The surface covered by the binder was a helix and its neighbouring strands, offering a mix of nonpolar side chains, charges and exposed backbone. It belonged to 2-amino-4-hydroxy-6-hydroxymethyldihydropteridine pyrophosphokinase from Bacteroidales, and the binder was a helical minibinder of 94 residues. All structures and outcomes here came from computation, not from measurement.

Target sequence: MKEVVLSVASNVENRREKMVAAMDWLTGVLAPLRSSMLYTTTALHGDSTYLNAVAQGYTDVPLEQLNALLKQHEIAEGRTEEMRARKQVPIDIDIVIYDGEILRPNDYNQAFFQKGWKEIGS

Starting binder: MLSVEELLRRLAEENPEYAAIGRDILDNLRRGQAELEAGGDLEELFREYKEAWRAFFEAERGNPRGSPIVREAQRAVLRAQFRFSDAQQEAAQQ

Predicted complex (target, then binder):
Amino acid sequence: MKEVVLSVASNVENRREKMVAAMDWLTGVLAPLRSSMLYTTTALHGDSTYLNAVAQGYTDVPLEQLNALLKQHEIAEGRTEEMRARKQVPIDIDIVIYDGEILRPNDYNQAFFQKGWKEIGS
Amino acid sequence: MLSVEELLRRLAEENPEYAAIGRDILDNLRRGQAELEAGGDLEELFREYKEAWRAFFEAERGNPRGSPIVREAQRAVLRAQFRFSDAQQEAAQQ
Repeated sequence: MKEVVLSVASNVENRREKMVAAMDWLTGVLAPLRSSMLYTTTALHGDSTYLNAVAQGYTDVPLEQLNALLKQHEIAEGRTEEMRARKQVPIDIDIVIYDGEILRPNDYNQAFFQKGWKEIGS
Repeated sequence: MLSVEELLRRLAEENPEYAAIGRDILDNLRRGQAELEAGGDLEELFREYKEAWRAFFEAERGNPRGSPIVREAQRAVLRAQFRFSDAQQEAAQQ
């Protein structure tokens, strides 16, 4: 099994509902799965407030296939070009670490990721 | 009834992948216990959160990983976790 660390975020009006639903859905994608608490951050641009979490779990799914699965879920939950143009994020689920490799070093180094990762991580 | 610590120890003996994630879960529970000096409703919510982990490890020990029973136990852990962490954050604002 491969260890995966995800950054999960939402800035829409019902962001708490979106975050909880995403974690619930992830229980069918990663096993076992654990999460940080939900915490707020402010976007660097535009003063949007995000609700964030870091999730950690295990999968036998290859990286490319896991990315595709996460992207399909984001679209199913309301990701559109119109929402993106308005800087509205119904739900983003990004792979930060896959099988020990940091895939998103810029995200990895940010406070929005590190707060959750330090809570649950190694 | 086995404790969360004993269930995890037995799981890790048969499933080495649980050694690392189990240690992290136990560390998280210890930190949560240490923060309960605020008392009251937080103690009940933490007890439910720790019990949810105990039930999860019992389900994992008796069932295949990723099975519906184990997944439902994982969902219960998340619900208990978020109830506890919400209360922690609210108490910190007092």

At the outset, the binder's second helix lay over target P32 and R34, while its fourth ran past target T27, M23 and L38. Each candidate carried substitutions in the binder and was compared with the parent sequence, the best design up to that point.

## Candidate 1

The D24P change seemed to help predicted binding. Binder D24 had formed a salt bridge with target R34, whereas proline only grazed R34 and I120. Binder E17 also gained a contact with target Y58. Proline restricts the backbone and may have adjusted the second helix favorably, though the contacts did not establish this. This became the parent sequence.

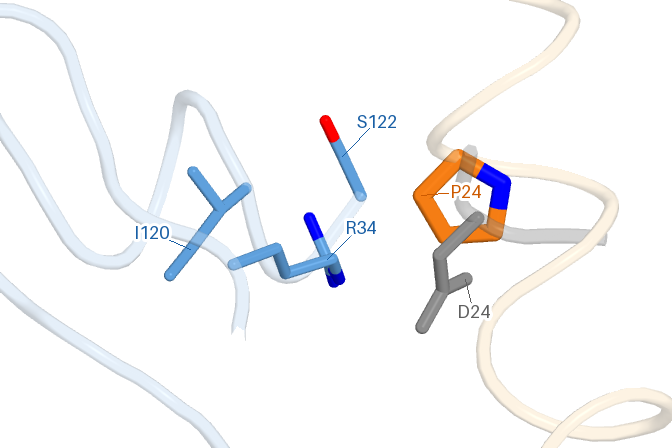
D24P near target R34 and I120, with the old side chain gray, the new one orange and target residues blue. Each close-up shows one of several predicted models, with close polar atoms joined by dashes; a bond that most other predictions lack is treated as absent in the text.

## Candidate 2

Once E17I+P24M+R65V+Q81N was introduced, the design became a far weaker binder in the prediction. No reliable placement emerged. In the parent sequence, E17 had met target Y58, R65 had lain against target A31 and P32, and Q81 had hydrogen-bonded to the backbone of target S35. Shorter replacements may have fallen out of reach, but none was isolated.

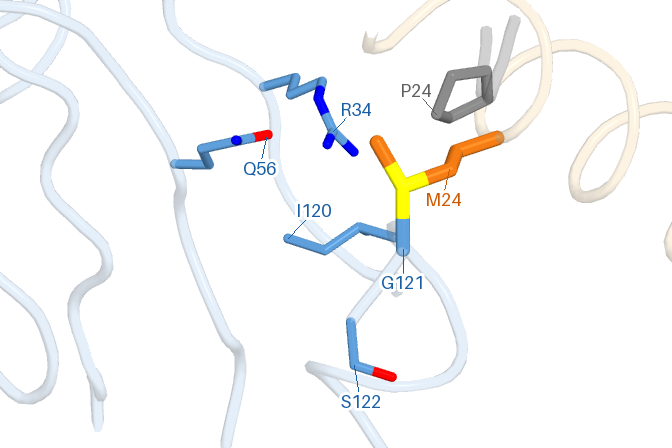
P24M beside target R34, Q56 and I120.

## Candidate 3

V4I+Q33E+K50L+A76R improved predicted binding. None of these positions touched the target steadily before or after, and binder W53 lost its contact with target R34, so the contacts did not explain the gain. An effect on the binder's own fold was possible. All four substitutions joined D24P in the parent sequence, which every following comparison used until bettered.

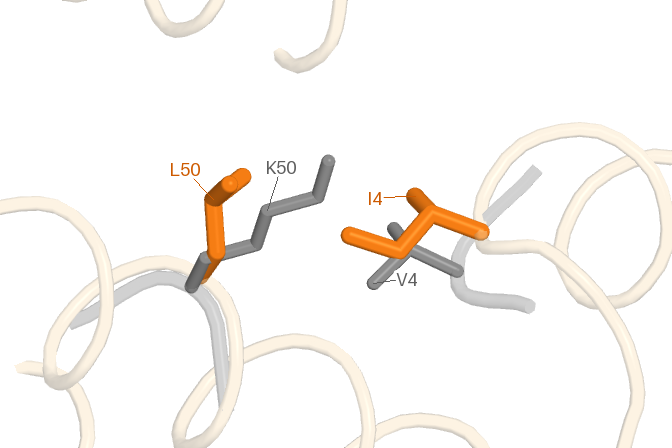
V4I and K50L, with no target residue near enough to be drawn.

## Candidate 4

The G66F change seemed to hurt modelled binding. The loop glycine had only brushed target A31, while phenylalanine covered target G28 through A31. Further contacts appeared, but binder E17, Y18 and I21 lost theirs with target Y58, P32 and R34, respectively. The added surface apparently did not repay that loss, and G66 stayed.

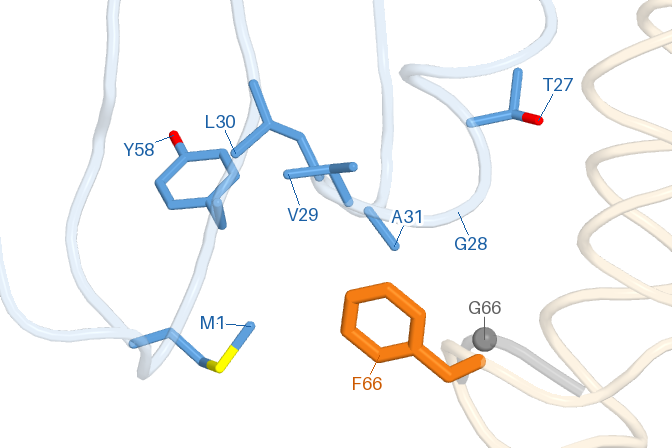
G66F next to target G28, V29, L30 and A31.

## Candidate 5

With R65Y introduced, the binder was expected to hold far more weakly. The arginine had rested against target M1, A31 and P32, and with tyrosine the complex could not be modelled with confidence. A long, flexible chain may have suited this patch better than a rigid ring.

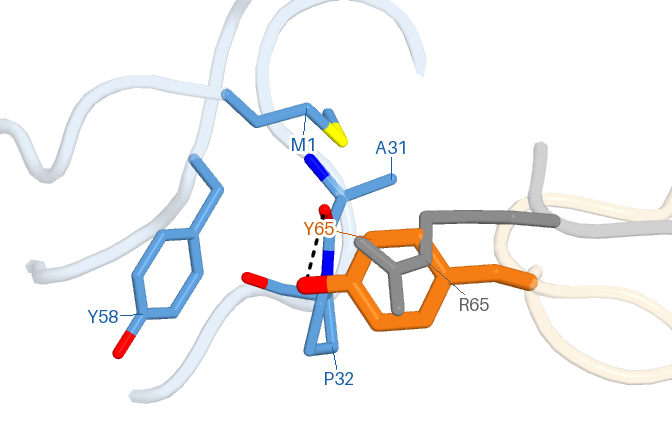
R65Y by target M1, A31 and P32.

## Candidate 6

E17D+P24V+R75Y+Q81E greatly weakened predicted binding. The binder's position became uncertain. Binder R75 had lain along target T27 and formed a salt bridge with target D24, which tyrosine could not do. Q81E also put a negative charge where glutamine had bonded to target backbone. Either could have contributed, as could the other two substitutions.

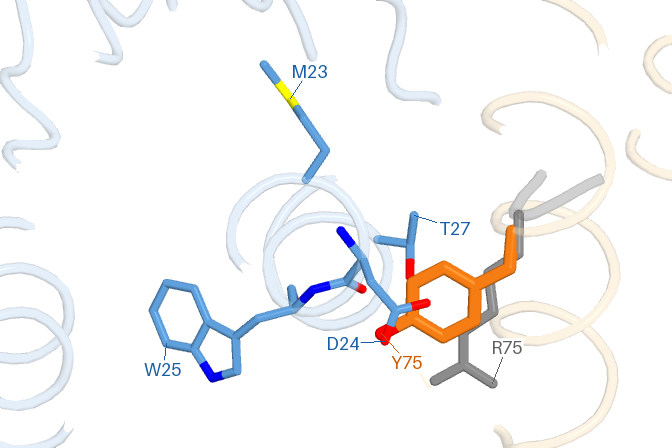
R75Y near target D24 and T27, with the variant laid onto the parent's pose.

## Candidate 7

The Y18M+P24E+N28Y+R71H combination seemed to hurt predicted binding badly. No dependable arrangement was found. Binder R71 had hydrogen-bonded to target T27 and the backbone of target D24, a span histidine was probably too short to cover. The ring of binder Y18, which had met target P32, was also gone, so the cause remained open.

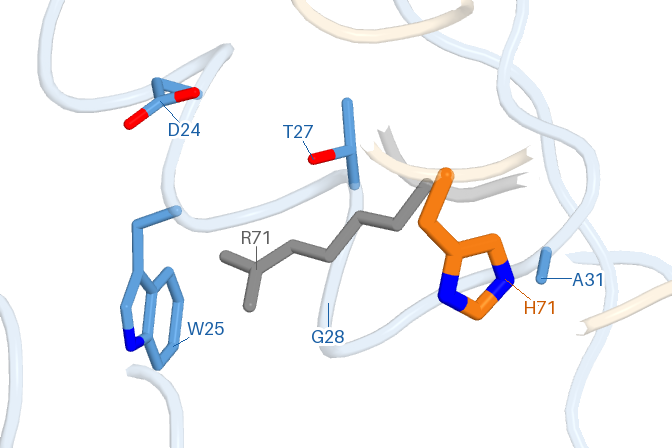
R71H beside target D24, T27 and G28.

## Candidate 8

Once E17L+R31S+R71N+D86A was introduced, computed binding became much weaker. The model could not settle on a binding mode. Besides altering binder E17 and R71, this set shortened R31, which had bonded to the backbone of target E119, and removed the charge of D86, which had paired with target R16. Their separate costs were unknown.

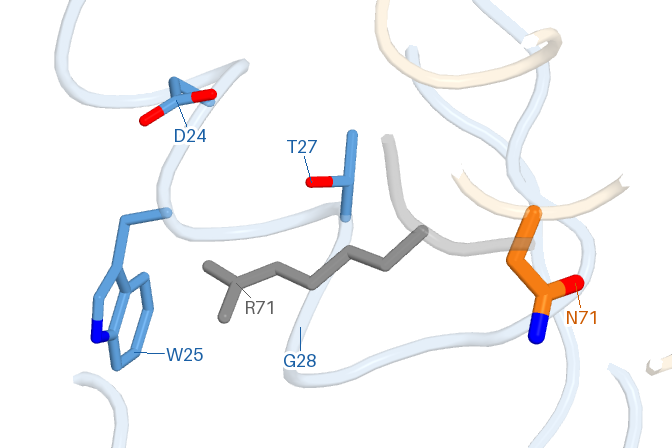
R71N facing target D24, T27 and G28.

## Candidate 9

E17D sharply weakened predicted binding. Aspartate kept the charge but was one methylene shorter, and it lost glutamate's contact with target Y58. Binder Y18 and I21 also let go of target P32 and R34, although Q81 gained a bond to the backbone of target S36. Negative charge alone was evidently not enough here.

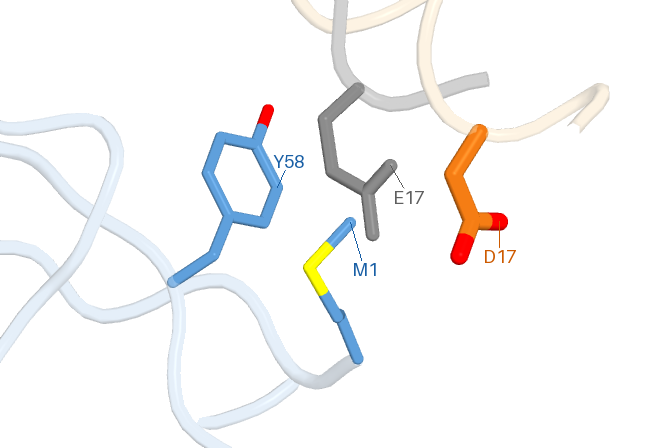
E17D near target M1 and Y58.

## Candidate 10

The N28D+Q74R+Q81R+F82L set seemed to do great harm to modelled binding. It yielded no trustworthy complex. Binder Q74 and Q81 had bonded to the backbone of target L33 and S35, and F82 had nestled against target M23 and L38. Larger, charged arginines and a smaller leucine may have fitted poorly, but their effects could not be separated.

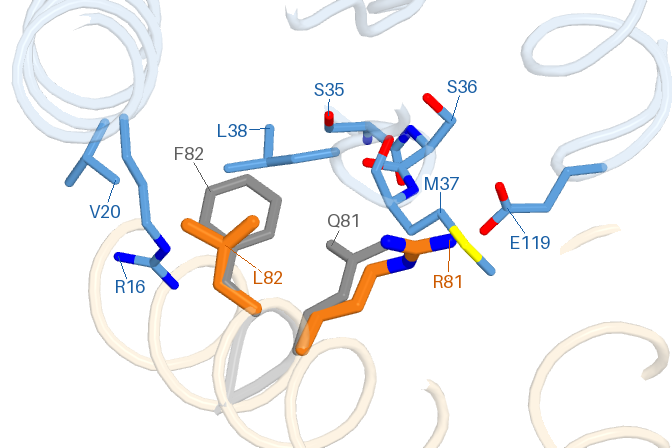
F82L and Q81R near target S35 and L38, with the variant laid onto the parent's pose.

## Candidate 11

Once R71M was introduced, the design became a far weaker binder by prediction. Methionine kept a long chain but lacked arginine's hydrogen-bond donors, and it merely skimmed target T27. The binder shifted, gaining contacts with target V20, S36 and M37 while loosening from target P32, R34 and Y58. This suggested that R71 helped position the whole binder.

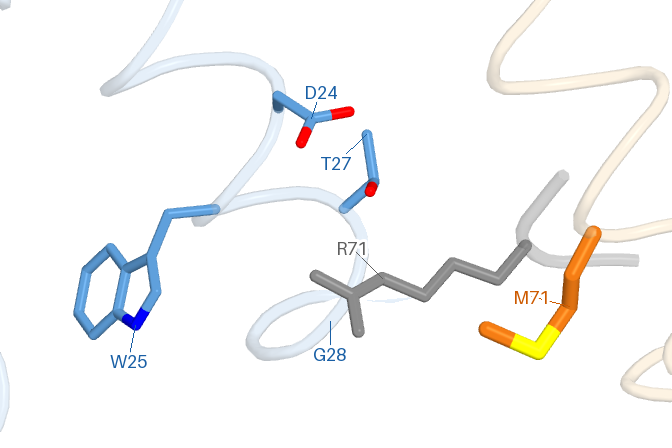
R71M alongside target D24, T27 and G28.

## Candidate 12

R71E greatly weakened computed binding. Glutamate made no lasting target contact, the binder shifted, and its R65 left target P32. A carboxylate cannot donate a hydrogen bond to a backbone carbonyl, and target D24 may have repelled it. Since neutral methionine also fared badly, the missing donors offered the simpler explanation.

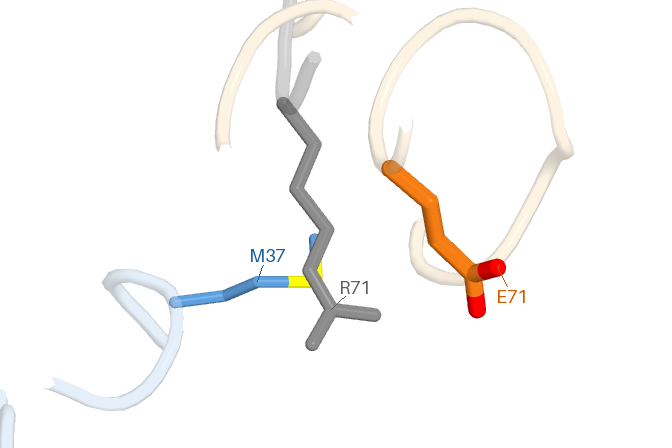
R71E with target M37, the old binder laid onto the new pose.

## Candidate 13

The E17K+I25L+R71K+Q74L combination seemed to hurt predicted binding severely. The binder sat differently, with all four new residues making only glancing contact. Lysine preserved the charge of binder R71 without reproducing its hydrogen bonds, and L74 had no amide to bond to target L33. The new placement made individual effects hard to judge.

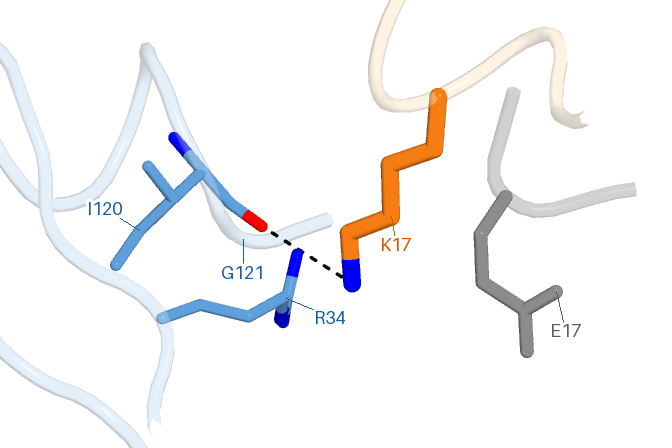
E17K near target R34, I120 and G121, the old binder laid onto the new pose.

## Candidate 14

After A20Y was introduced, the binder was predicted to be much weaker. Alanine had sat just within reach of target Y58, whereas tyrosine ended up grazing target E119. The binder moved, gaining contacts at target S36 and M37 but losing some at target P32, R34 and Y58. There may have been no room for a ring in the original arrangement.

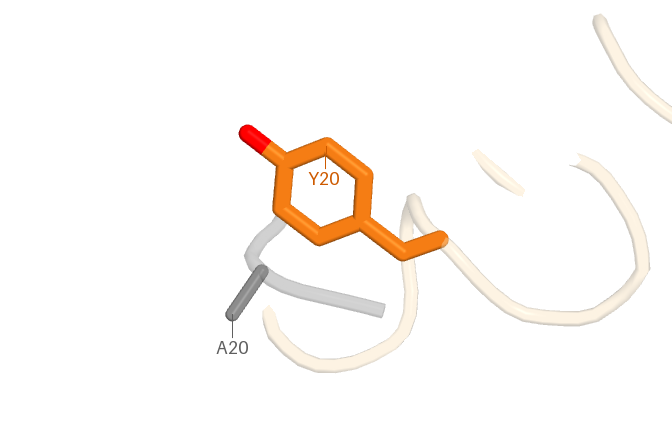
A20Y, the old binder laid onto the new pose, with no target residue close enough to draw.

## Candidate 15

E17N+A20T+R65Q+L78I weakened modelled binding by a wide margin. Binder N17 still met target Y58, I78 added target L33 to M23, and R79 gained a salt bridge with target D24. However, Q65 kept only target A31, and the unchanged binder R31 and R71 lost their hydrogen bonds. These indirect losses may have outweighed the gains.

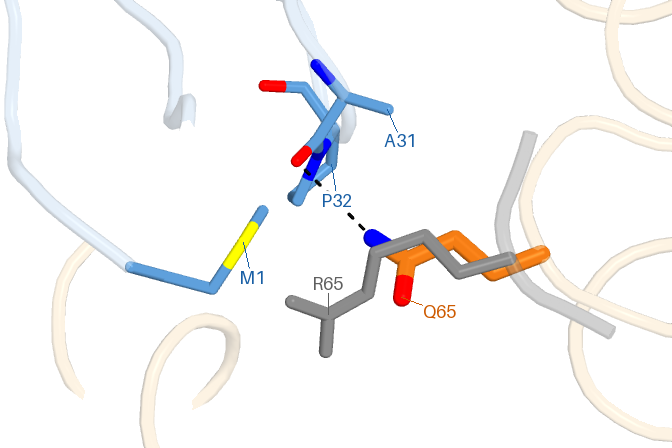
R65Q beside target M1, A31 and P32.

## Candidate 16

The E17F+R65V+G66Y+F82V set seemed to hurt expected binding greatly. No credible docking remained. Valines offered less reach than binder R65 and F82 had used to meet target P32 and L38, while rings added bulk at binder positions 17 and 66. No single substitution could be blamed.

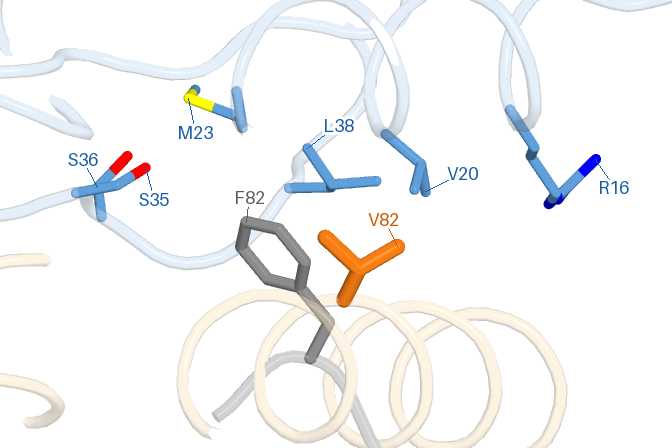
F82V among target V20, M23 and L38.

## Candidate 17

Once F82I was introduced, predicted binding fell steeply. Phenylalanine had bridged target M23 and L38, and with isoleucine the binder could not be placed reliably. Both residues are hydrophobic, so the patch probably needed the ring's size and flat shape. Isoleucine's branching near the backbone may also have suited the helix less well.

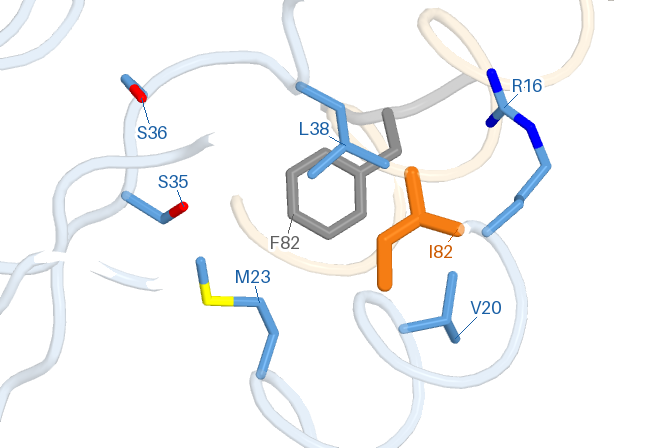
F82I facing target V20, M23 and L38.

## Candidate 18

I21A+G40S+F56Y+Q89L greatly weakened predicted binding. Binder I21 had spanned target P32, R34 and Y58, but alanine scarcely reached R34. Binder L89 lay against target L38 and Y39, without glutamine's backbone hydrogen bond, while S40 and Y56 made little or no contact. Despite new contacts elsewhere, binder Y18, I25 and R31 lost theirs. Thinner packing was a plausible but unisolated cause.

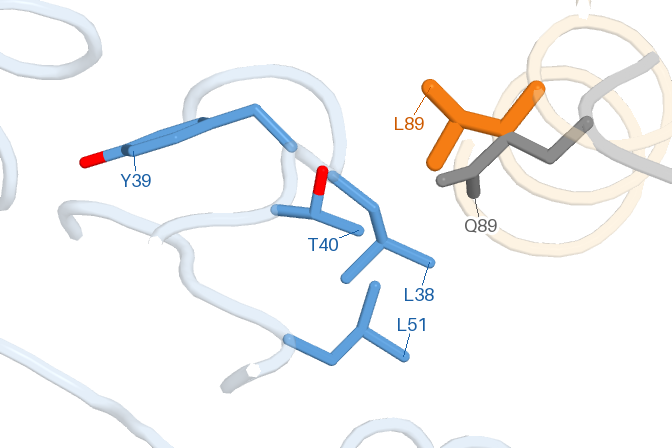
Q89L near target L38 and Y39, the old binder laid onto the new pose.

## The resulting design

The best design was candidate 3, carrying V4I+D24P+Q33E+K50L+A76R. Its interface was modelled with confidence, and its predicted binding was far better than that of the starting design.

Final binder: MLSIEELLRRLAEENPEYAAIGRPILDNLRRGEAELEAGGDLEELFREYLEAWRAFFEAERGNPRGSPIVREAQRRVLRAQFRFSDAQQEAAQQ

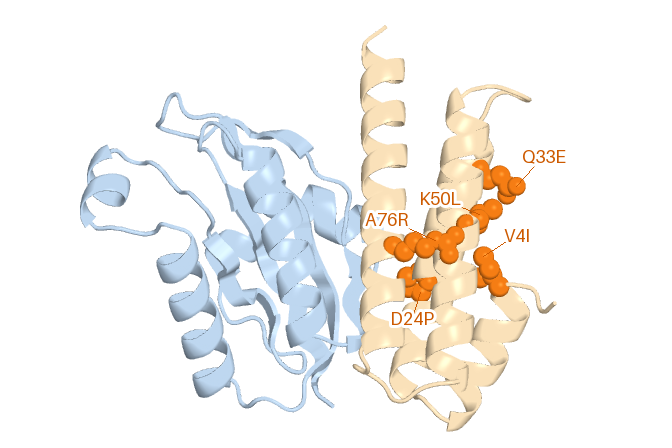
The final complex, with the target pale blue, the binder pale orange and side chains that differ from the start as orange spheres.

Against the target's helix, the predictions favored arginine at binder position 71, donating hydrogen bonds to target T27 and the backbone of target D24, and phenylalanine at 82, covering target M23 and L38. Near target P32 and Y58, they favored the long side chains of binder R65 and E17, with small residues at 20 and 66. Single substitutions supported each of these preferences, as well as proline over aspartate at binder position 24.

Other features of the modelled interface were changed only in groups. Binder Y18, I21, I25 and L78 supplied nonpolar contact, and R75 and D86 paired with target D24 and R16. Binder R31, Q74, Q81 and Q89 hydrogen-bonded to the target's backbone.

The predictions disfavored adding rings at binder positions 20, 65 and 66, removing the donors at 71, and shrinking 17 or 82 even when charge or hydrophobicity was kept. Above all, they favored keeping the binder seated over target P32, R34 and Y58, since contacts gained elsewhere never made up for loosening that patch.